A binder for this site on Imm1, an immunity protein from Streptomycetaceae, faced two kinds of chemistry at once. Acidic side chains, which are costly to pull away from water, lay beside aromatic and aliphatic ones, which tend to prefer burial.

Target sequence: MGYWGYFAVAESASPLGGLACTRAIPGLTLNRRLSGDWQVWEHPAEPDIEADDLALALAEETGKPALVGFVMDSDCVVIEAADSTNGAWTACLSPKAMAGYLAEDGQQLEDWMLAPEQAAEHAVNWARLTGRQVAMAPLVEVFQKEADPFAEDLFFTLLGSLSLV

Starting nanobody, numbered sequentially along its chain: EVQLVESGGGVVQPGGSLRLSCAASGFRIRKAILYWYRQAAGIERELIASINPLGSTYYVDSVKGRFTISRDNSENTMYLQMNSLRAEDTGLYYCTASRLDLFSRSPLVVEYWGQGTLVTVSS

This is the structural model for those sequences.
């Protein structure tokens, strides 16, 4: 049985769980602190609360880029990333596995999410707004990979390719 | 309560232009696929244009080059710019939205429909 939950990644001098946009989310807990004021917070239980626009809300409240990954049964990850300049974008990790989930309702991946190269282009720009210069090719590979064995590990690989880890 | 409300319909001469609006309330359109359908008298509704969250568009051949679908996520509204209107464009125009809840164990599409706005193209 795989992991179901999400990770919220943002930069703030305050704990992310205490922000206006997050205070009402029960069960959101610190996963780890990164360099500077960057933090990863986690919701590993099945929540009643929808996290649909959390990346955008974090970016609006902090004034800095934010990223959220929703892990589905350790098979794939929905990526939502945002900043206060360019708004939000949606991509995924393990696109073949994600396409399988969407196909159950007759949906096609390309109607809802950026393709790997497009996602990597957005990710390079997202990283630049955090003050980081990152390479395009490793990001394309991360967005093209299928999890082996766990999509949450691939999520943290993405954070490494963004120079956050 | 979710609502989609069309406006901007009316009577126009052939060759004229109209701009339809579809204002959404009760949900954010940012992550929805948005559609325009039209229904002429005695005919089944037909999909004429759509725009997905990524900005990709579809047009049925009969309107391609004359109609432009667009969205304004900050105003939570989508538009249909209709140019070079023809008599056969007369009909009731509906906006619809398909929303997919991706932060869910079972991602399912929910569809919403507007009430329609009448466009009449006549001399």
């Amino acid at each position: 049985m795989g992991y179901w939950g999400y990770f919220a990644v943002a930069e703030s001098a305050s704990p992310l769980g205490g922000l206006a946009c997050t205070r009402a989310i029960p069960g959101l807990t610190l996963n780890r602190r990164l360099s500077g004021d960057w933090q990863v917070w986690e919701h590993p239980a099945e929540p009643d609360i929808e996290a649909d626009d959390l990346a955008l809300a974090l970016a609006e409240e902090t004034g800095k880029p934010a990223l959220v990954g929703f892990v589905m049964d350790s098979d794939c990850v929905v990526i939502e990333a945002a900043d206060s300049t360019n708004g939000a974008w949606t991509a995924c990790l393990s696109p073949k596995a994600m396409a399988g989930y969407l196909a159950e309702d007759g949906q096609q991946l390309e109607d809802w999410m950026l393709a790997p190269e497009q996602a990597a282009e957005h990710a390079v720009n997202w990283a630049r707004l955090t003050g980081r210069q990152v390479a395009m090719a490793p990001l394309v590979e991360v967005f093209q990979k299928e999890a082996d064995p766990f999509a949450e590990d691939l999520f943290f690989t993405l954070l490494g390719s963004l120079s956050l880890v | 309560e979710v609502q989609l409300v069309e406006s901007g319909g009316g009577v126009v001469q052939p060759g004229g232009s109209l701009r339809l609006s579809c204002a959404a309330s009760g949900f954010r359109i940012r992550k929805a696929i948005l559609y325009w359908y039209r229904q002429a008298a005695g005919i089944e509704r037909e999909l004429i244009a759509s725009i997905n969250p990524l900005g990709s568009t579809y047009y049925v051949d009969s309107v391609k080059g004359r109609f432009t679908i667009s969205r304004d996520n900050s105003e939570n509204t989508m538009y249909l710019q209709m140019n070079s209107l023809r008599a056969e464009d007369t009909g009731l125009y509906y906006c619809t939205a398909s929303r997919l809840d991706l932060f869910s164990r079972s991602p399912l599409v929910v569809e919403y429909w507007g009430q329609g706005t009448l466009v009449t193209v006549s001399s």

None of these nanobodies was made or assayed, and all structures and binding effects were computed.

At the start, the binder's Arg30 and Lys31 formed salt bridges with an acidic cluster on the target: Asp52, Asp53 and Glu80. Binder residues Ile33, Pro53, Leu54 and Leu100 gathered around target Trp112, while binder Leu102 and Phe103 reached a nonpolar surface near target Val78. Each candidate was built from the best design so far, the incumbent, and compared with it.

## Candidate 1: R30N+I33Y

R30N+I33Y was disfavored by the calculation. In CDR1, Arg30 had paired with target Asp53 and Glu80, and the shorter, neutral asparagine lost both salt bridges. Tyr33 kept isoleucine's contact with target Trp112 and also reached Asp111. Lost charge pairing was a plausible cause, although neither edit was isolated.

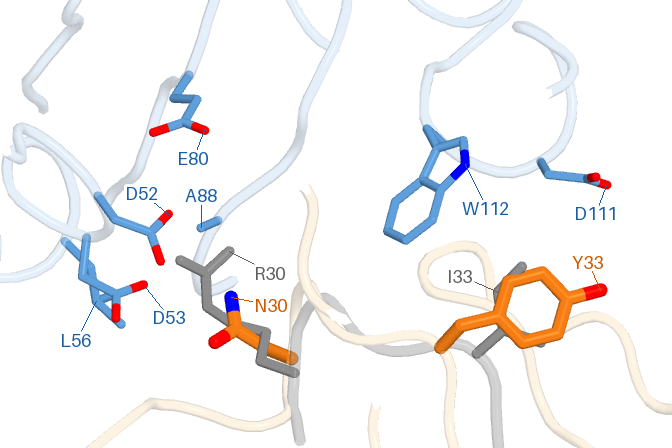
R30N+I33Y near target Asp53, Glu80, Asp111 and Trp112, with old side chains gray, new ones orange and target residues blue. These views use one predicted model apiece and draw its polar contacts as dashes; a bond that most other predictions lack is treated as absent in the text.

## Candidate 2: K31T+L54V

K31T+L54V left the prediction essentially unchanged, and the starting design stayed. In CDR1, Thr31 gave up lysine's salt bridges to target Asp52 and Glu80. In CDR2, Val54 still rested on target Met113 and Leu114 but no longer reached Trp112. Either both edits mattered little or their effects cancelled.

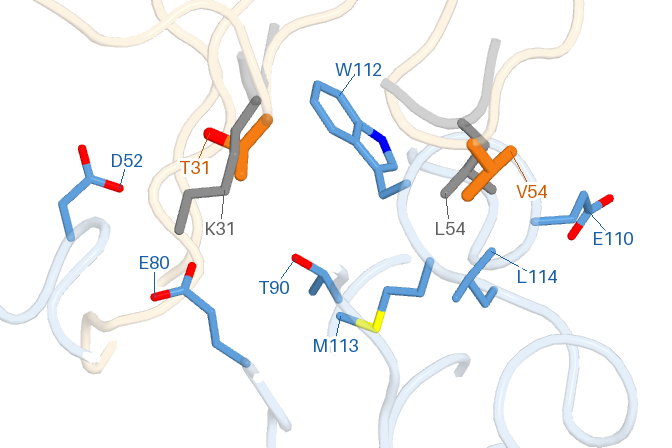
K31T+L54V with target Asp52, Glu80, Trp112, Met113 and Leu114.

## Candidate 3: R30I+L100G

The predicted effect of R30I+L100G was negative. Binder Ile30 found no lasting contact to replace arginine's salt bridges, and Gly100 in CDR3 only grazed target Trp112, which leucine had covered. Glycine may also have loosened the loop, but either edit could have been responsible.

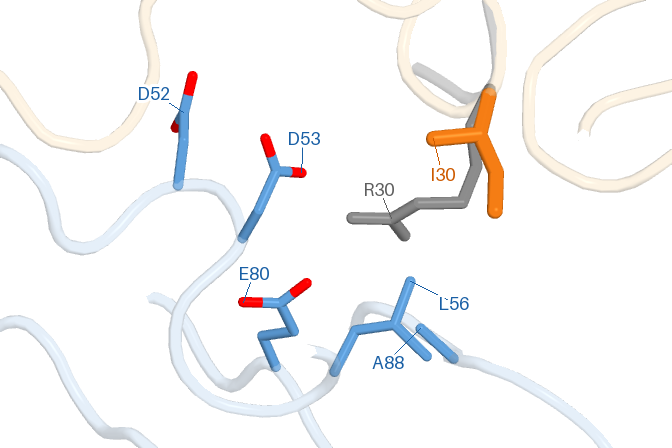
R30I beside target Asp53, Glu80 and Ala88.

## Candidate 4: R28S+P53A

The calculation favored R28S+P53A, which became the incumbent. In CDR1, Arg28 had hardly met target Asp53, whereas Ser28 hydrogen-bonded to it and, through its own backbone, to target Asp52. In CDR2, Ala53 stayed against target Trp112 and gained a backbone-to-backbone hydrogen bond with Asp111, perhaps because alanine has the amide hydrogen that proline lacks. Binder Asn52 also bonded to Asp111. The credit could not be divided between the edits.

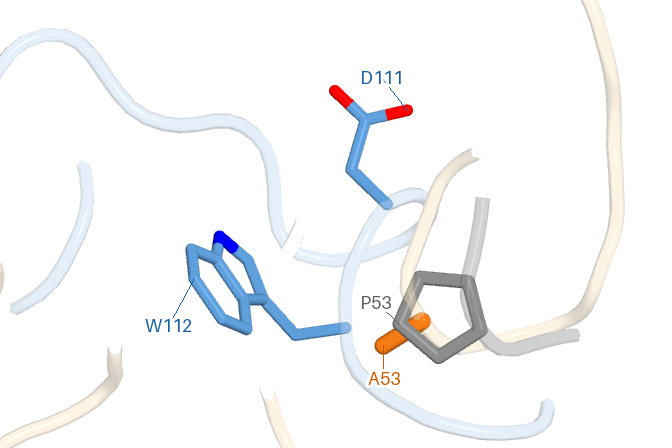
P53A beside target Asp111 and Trp112.

## Candidate 5: R30N+V109N

R30N+V109N had a negative predicted effect. Binder Asn30 again lost the salt bridges to target Asp53 and Glu80. In CDR3, Asn109 kept valine's contact with target Gln107, but lost Trp112 and a backbone hydrogen bond to Asp105. Every replacement of Arg30 had accompanied a setback, which suggested a role for its charge, though a second edit was always present.

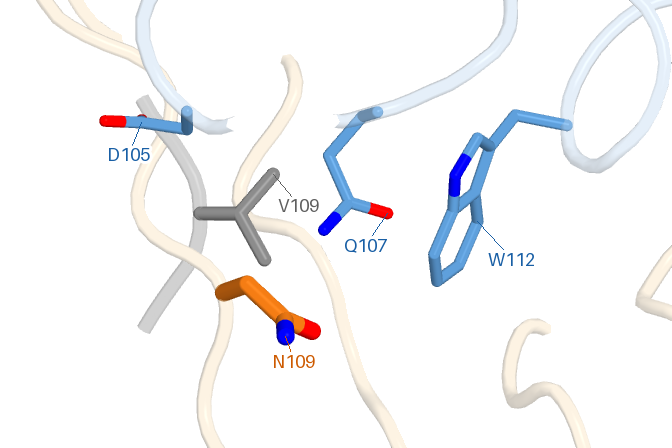
V109N with target Asp105, Gln107 and Trp112.

## Candidate 6: L100S

On its own, L100S was disfavored by the calculation. Binder Ser100 still touched target Trp112, as leucine had, but a small polar side chain probably covered the indole ring less effectively. The same need for nonpolar bulk would fit the earlier result with glycine.

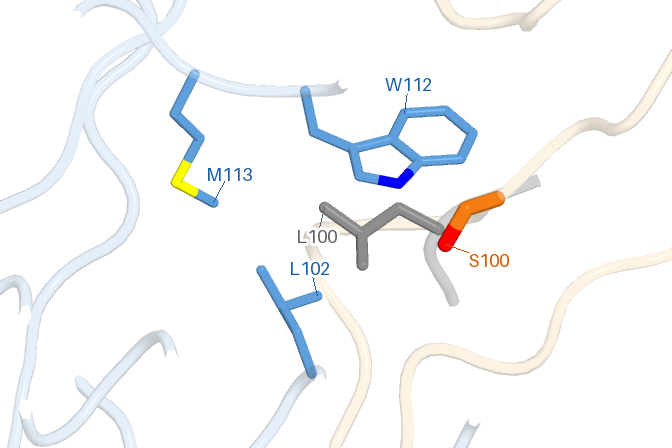
L100S among target Leu102, Trp112 and Met113.

## Candidate 7: K31T

K31T alone had a positive predicted effect and was carried forward. Binder Lys31 had formed salt bridges with target Asp52 and Glu80, while threonine merely brushed Thr90 and Trp112. Binder Val109 gained packing against target Asp105, but the contacts offered no clear explanation. Possibly the lysine cost more to desolvate than its salt bridges repaid. In hindsight, L54V may have masked this benefit in candidate 2.

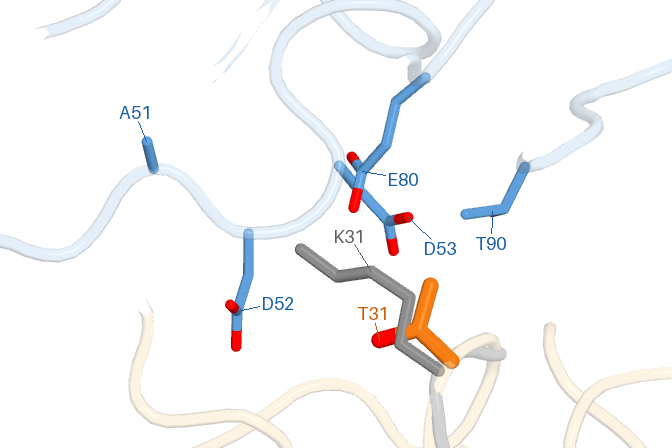
K31T near target Asp52, Glu80 and Thr90.

## Candidate 8: S28E+N52R

The calculation strongly disfavored S28E+N52R. Binder Glu28 lost serine's hydrogen bonds and placed a negative charge against target Asp53. In CDR2, Arg52 exchanged asparagine's hydrogen bond to target Asp111 for a salt bridge, while neighboring Ala53 lost its backbone bond there. Binder Arg30 also parted from target Glu80. Charge repulsion and crowding could both have contributed.

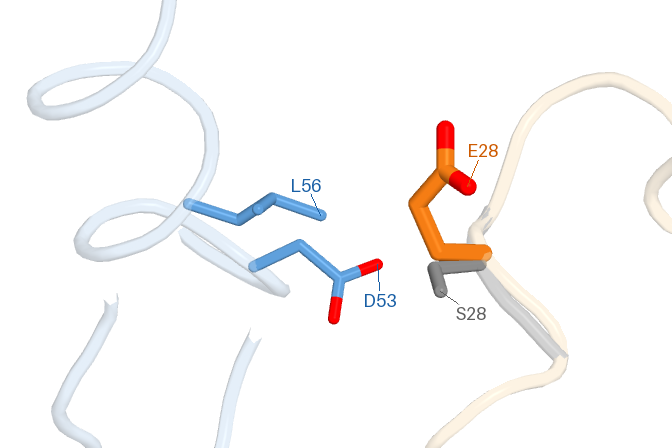
S28E near target Asp53 and Leu56, with the old binder superimposed on the new pose.

## Candidate 9: V109Y

For V109Y, the predicted effect was large and negative. Binder Val109 had fitted among target Asp105, Gln107 and Trp112, with a backbone hydrogen bond to Asp105. Tyrosine retained only the Gln107 contact. Its ring was probably too large for the space, and the disturbance extended to binder Ser28, which lost its bond to target Asp53.

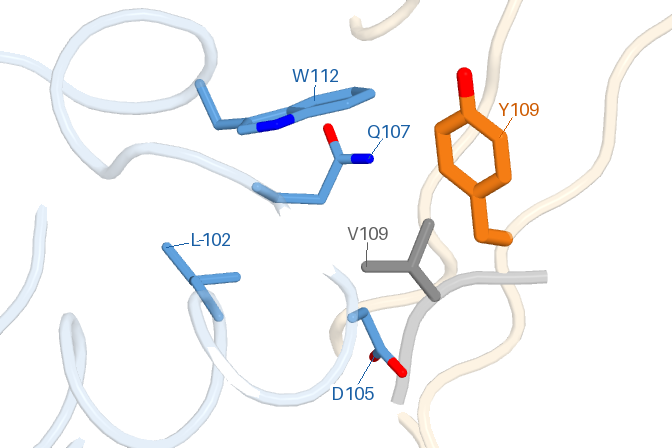
V109Y with target Leu102, Asp105, Gln107 and Trp112.

## Candidate 10: I33L+N52R

I33L+N52R was heavily disfavored by the calculation. Binder Leu33 touched target Asp111 and Trp112, as isoleucine had, and Arg52 again formed a salt bridge with Asp111. However, binder Ala53 lost its backbone hydrogen bond, and both Ala53 and Leu54 came off Trp112. Since both Arg52 candidates lost that bond, the long side chain may have pried CDR2 away despite its complementary charge.

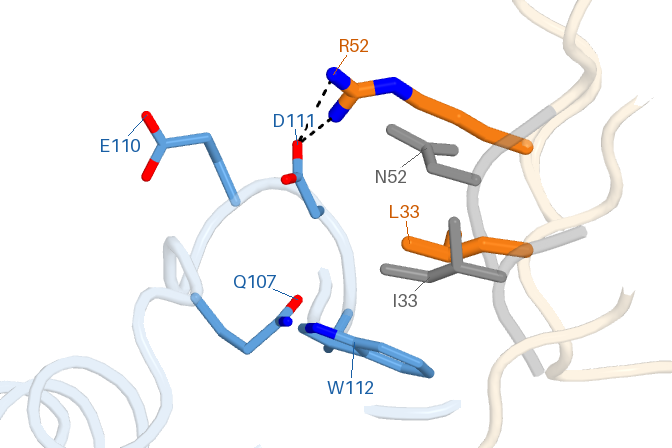
I33L+N52R beside target Glu110, Asp111 and Trp112.

## Candidate 11: I33V+L54V

With I33V+L54V, the predicted effect was negative. Each edit removed one carbon and cost a contact: binder Val33 no longer reached target Asp111, and binder Val54 no longer reached target Trp112. The pose also shifted, suggesting that one or both of the longer side chains had helped seat the nanobody.

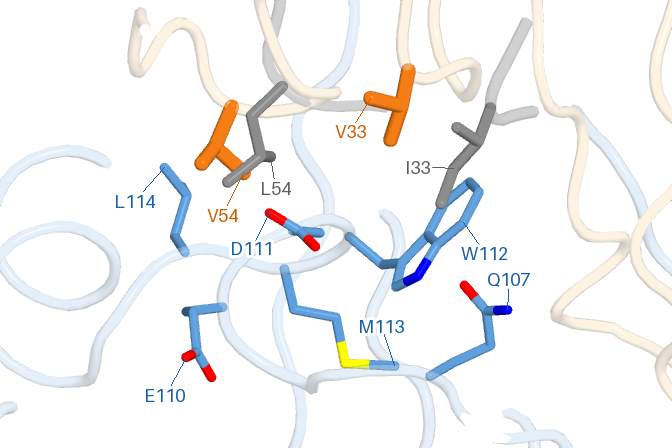
I33V+L54V with target Asp111, Trp112, Met113 and Leu114.

## Candidate 12: I33T

The single edit I33T was strongly disfavored by the calculation. Binder Ile33 had lain against target Asp111 and Trp112, but the smaller, polar threonine scarcely reached the tryptophan. The nanobody moved, and its Asn52 and Ala53 lost their hydrogen bonds to Asp111. Nonpolar packing in CDR1 therefore appeared to support the polar contacts of CDR2.

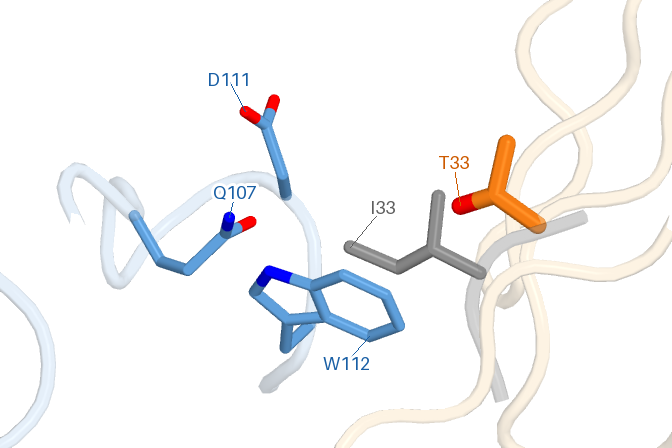
I33T near target Gln107, Asp111 and Trp112.

## Candidate 13: A32S

The calculation disfavored A32S. Both alanine and serine at this CDR1 position made only glancing contact with target Trp112. Farther away, binder Phe103 lost its packing on target Tyr6, but the local contacts did not explain the result.

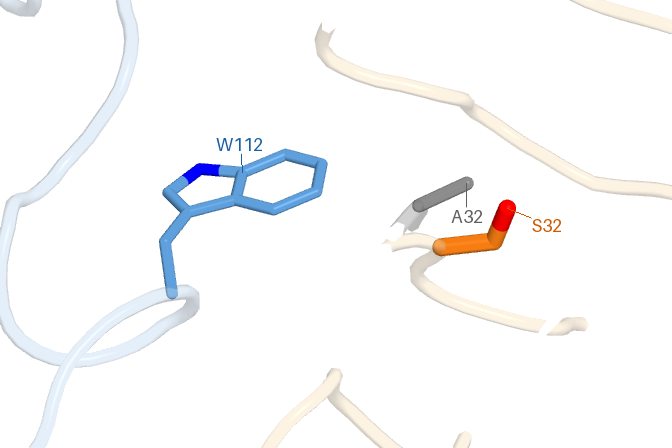
A32S beside target Trp112.

## Candidate 14: S98L+P107D

S98L+P107D was favored by the calculation and replaced the incumbent. In CDR3, Leu98 met target Trp112 as serine had, presumably offering the ring more nonpolar surface. Binder Pro107 had only skirted target Asp105, and Asp107 had no consistent partner. The gain came even though binder Val109 left Trp112 and binder Leu108 lost contacts with target Met72 and Asp105. Leu98 offered a plausible explanation, but neither edit was tried alone.

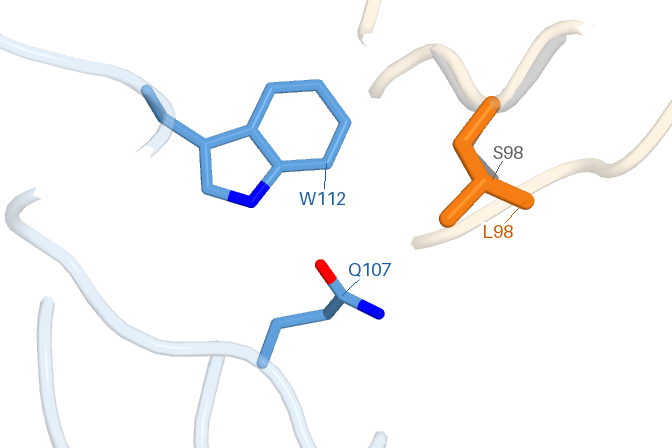
S98L with target Gln107 and Trp112.

## Candidate 15: V109I

V109I was neutral in the calculation, so valine remained. Binder Ile109 kept the packing on target Asp105 and Gln107 and added Trp112, but lost the backbone hydrogen bond to Asp105. These changes may have balanced. Set beside asparagine and tyrosine, isoleucine suggested that the position suited a branched aliphatic side chain of modest size.

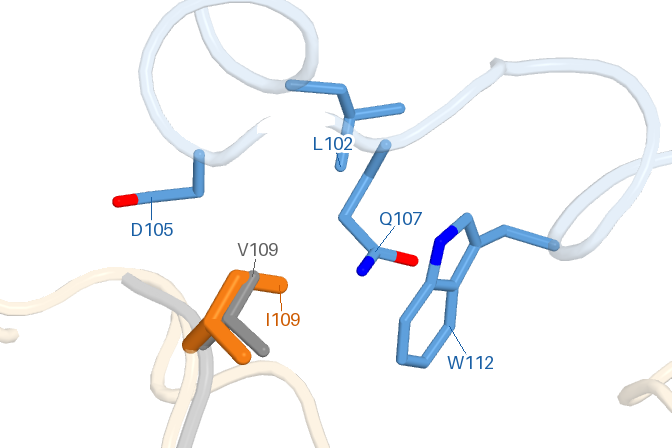
V109I among target Leu102, Asp105, Gln107 and Trp112.

## The final design

The best design carried R28S+K31T+P53A+S98L+P107D. The calculation strongly favored it over the start, and its interface was predicted with confidence.

Final sequence: EVQLVESGGGVVQPGGSLRLSCAASGFSIRTAILYWYRQAAGIERELIASINALGSTYYVDSVKGRFTISRDNSENTMYLQMNSLRAEDTGLYYCTALRLDLFSRSDLVVEYWGQGTLVTVSS

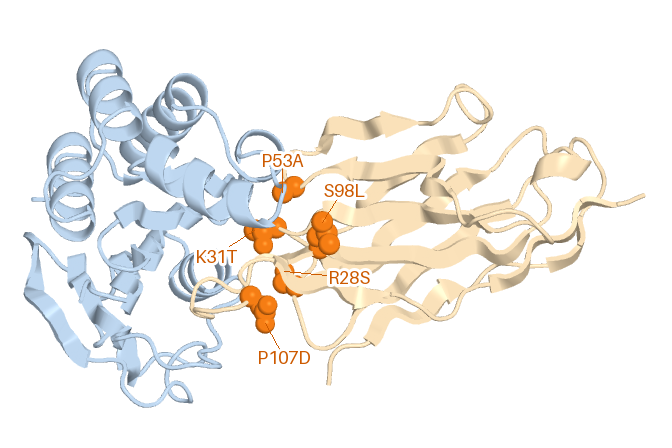
The whole final complex, with the target pale blue, the binder pale orange and side chains that differ from the start as orange spheres.

The predictions favored surrounding target Trp112 with aliphatic side chains from all three loops: binder Ile33, Ala53, Leu54, Leu98 and Leu100. Single edits gave the firmest evidence for nonpolar bulk at positions 33 and 100. Binder Leu102 and Phe103 covered a second nonpolar patch around target Phe70, but were never varied.

Against the target's acids, the favored binders used short hydrogen-bonding side chains at Ser28 and Asn52, an available backbone at Ala53, and the salt bridges of Arg30. Positive charge was not a general remedy, since threonine outperformed lysine at binder position 31 and both candidates with Arg52 fared much worse.

The predictions also favored keeping alanine at binder position 32 and valine or isoleucine at 109. They argued against small polar residues at 33 and 100, tyrosine at 109 and, on the weaker evidence of paired edits, an acid at 28, a shorter side chain at 54 or the loss of Arg30.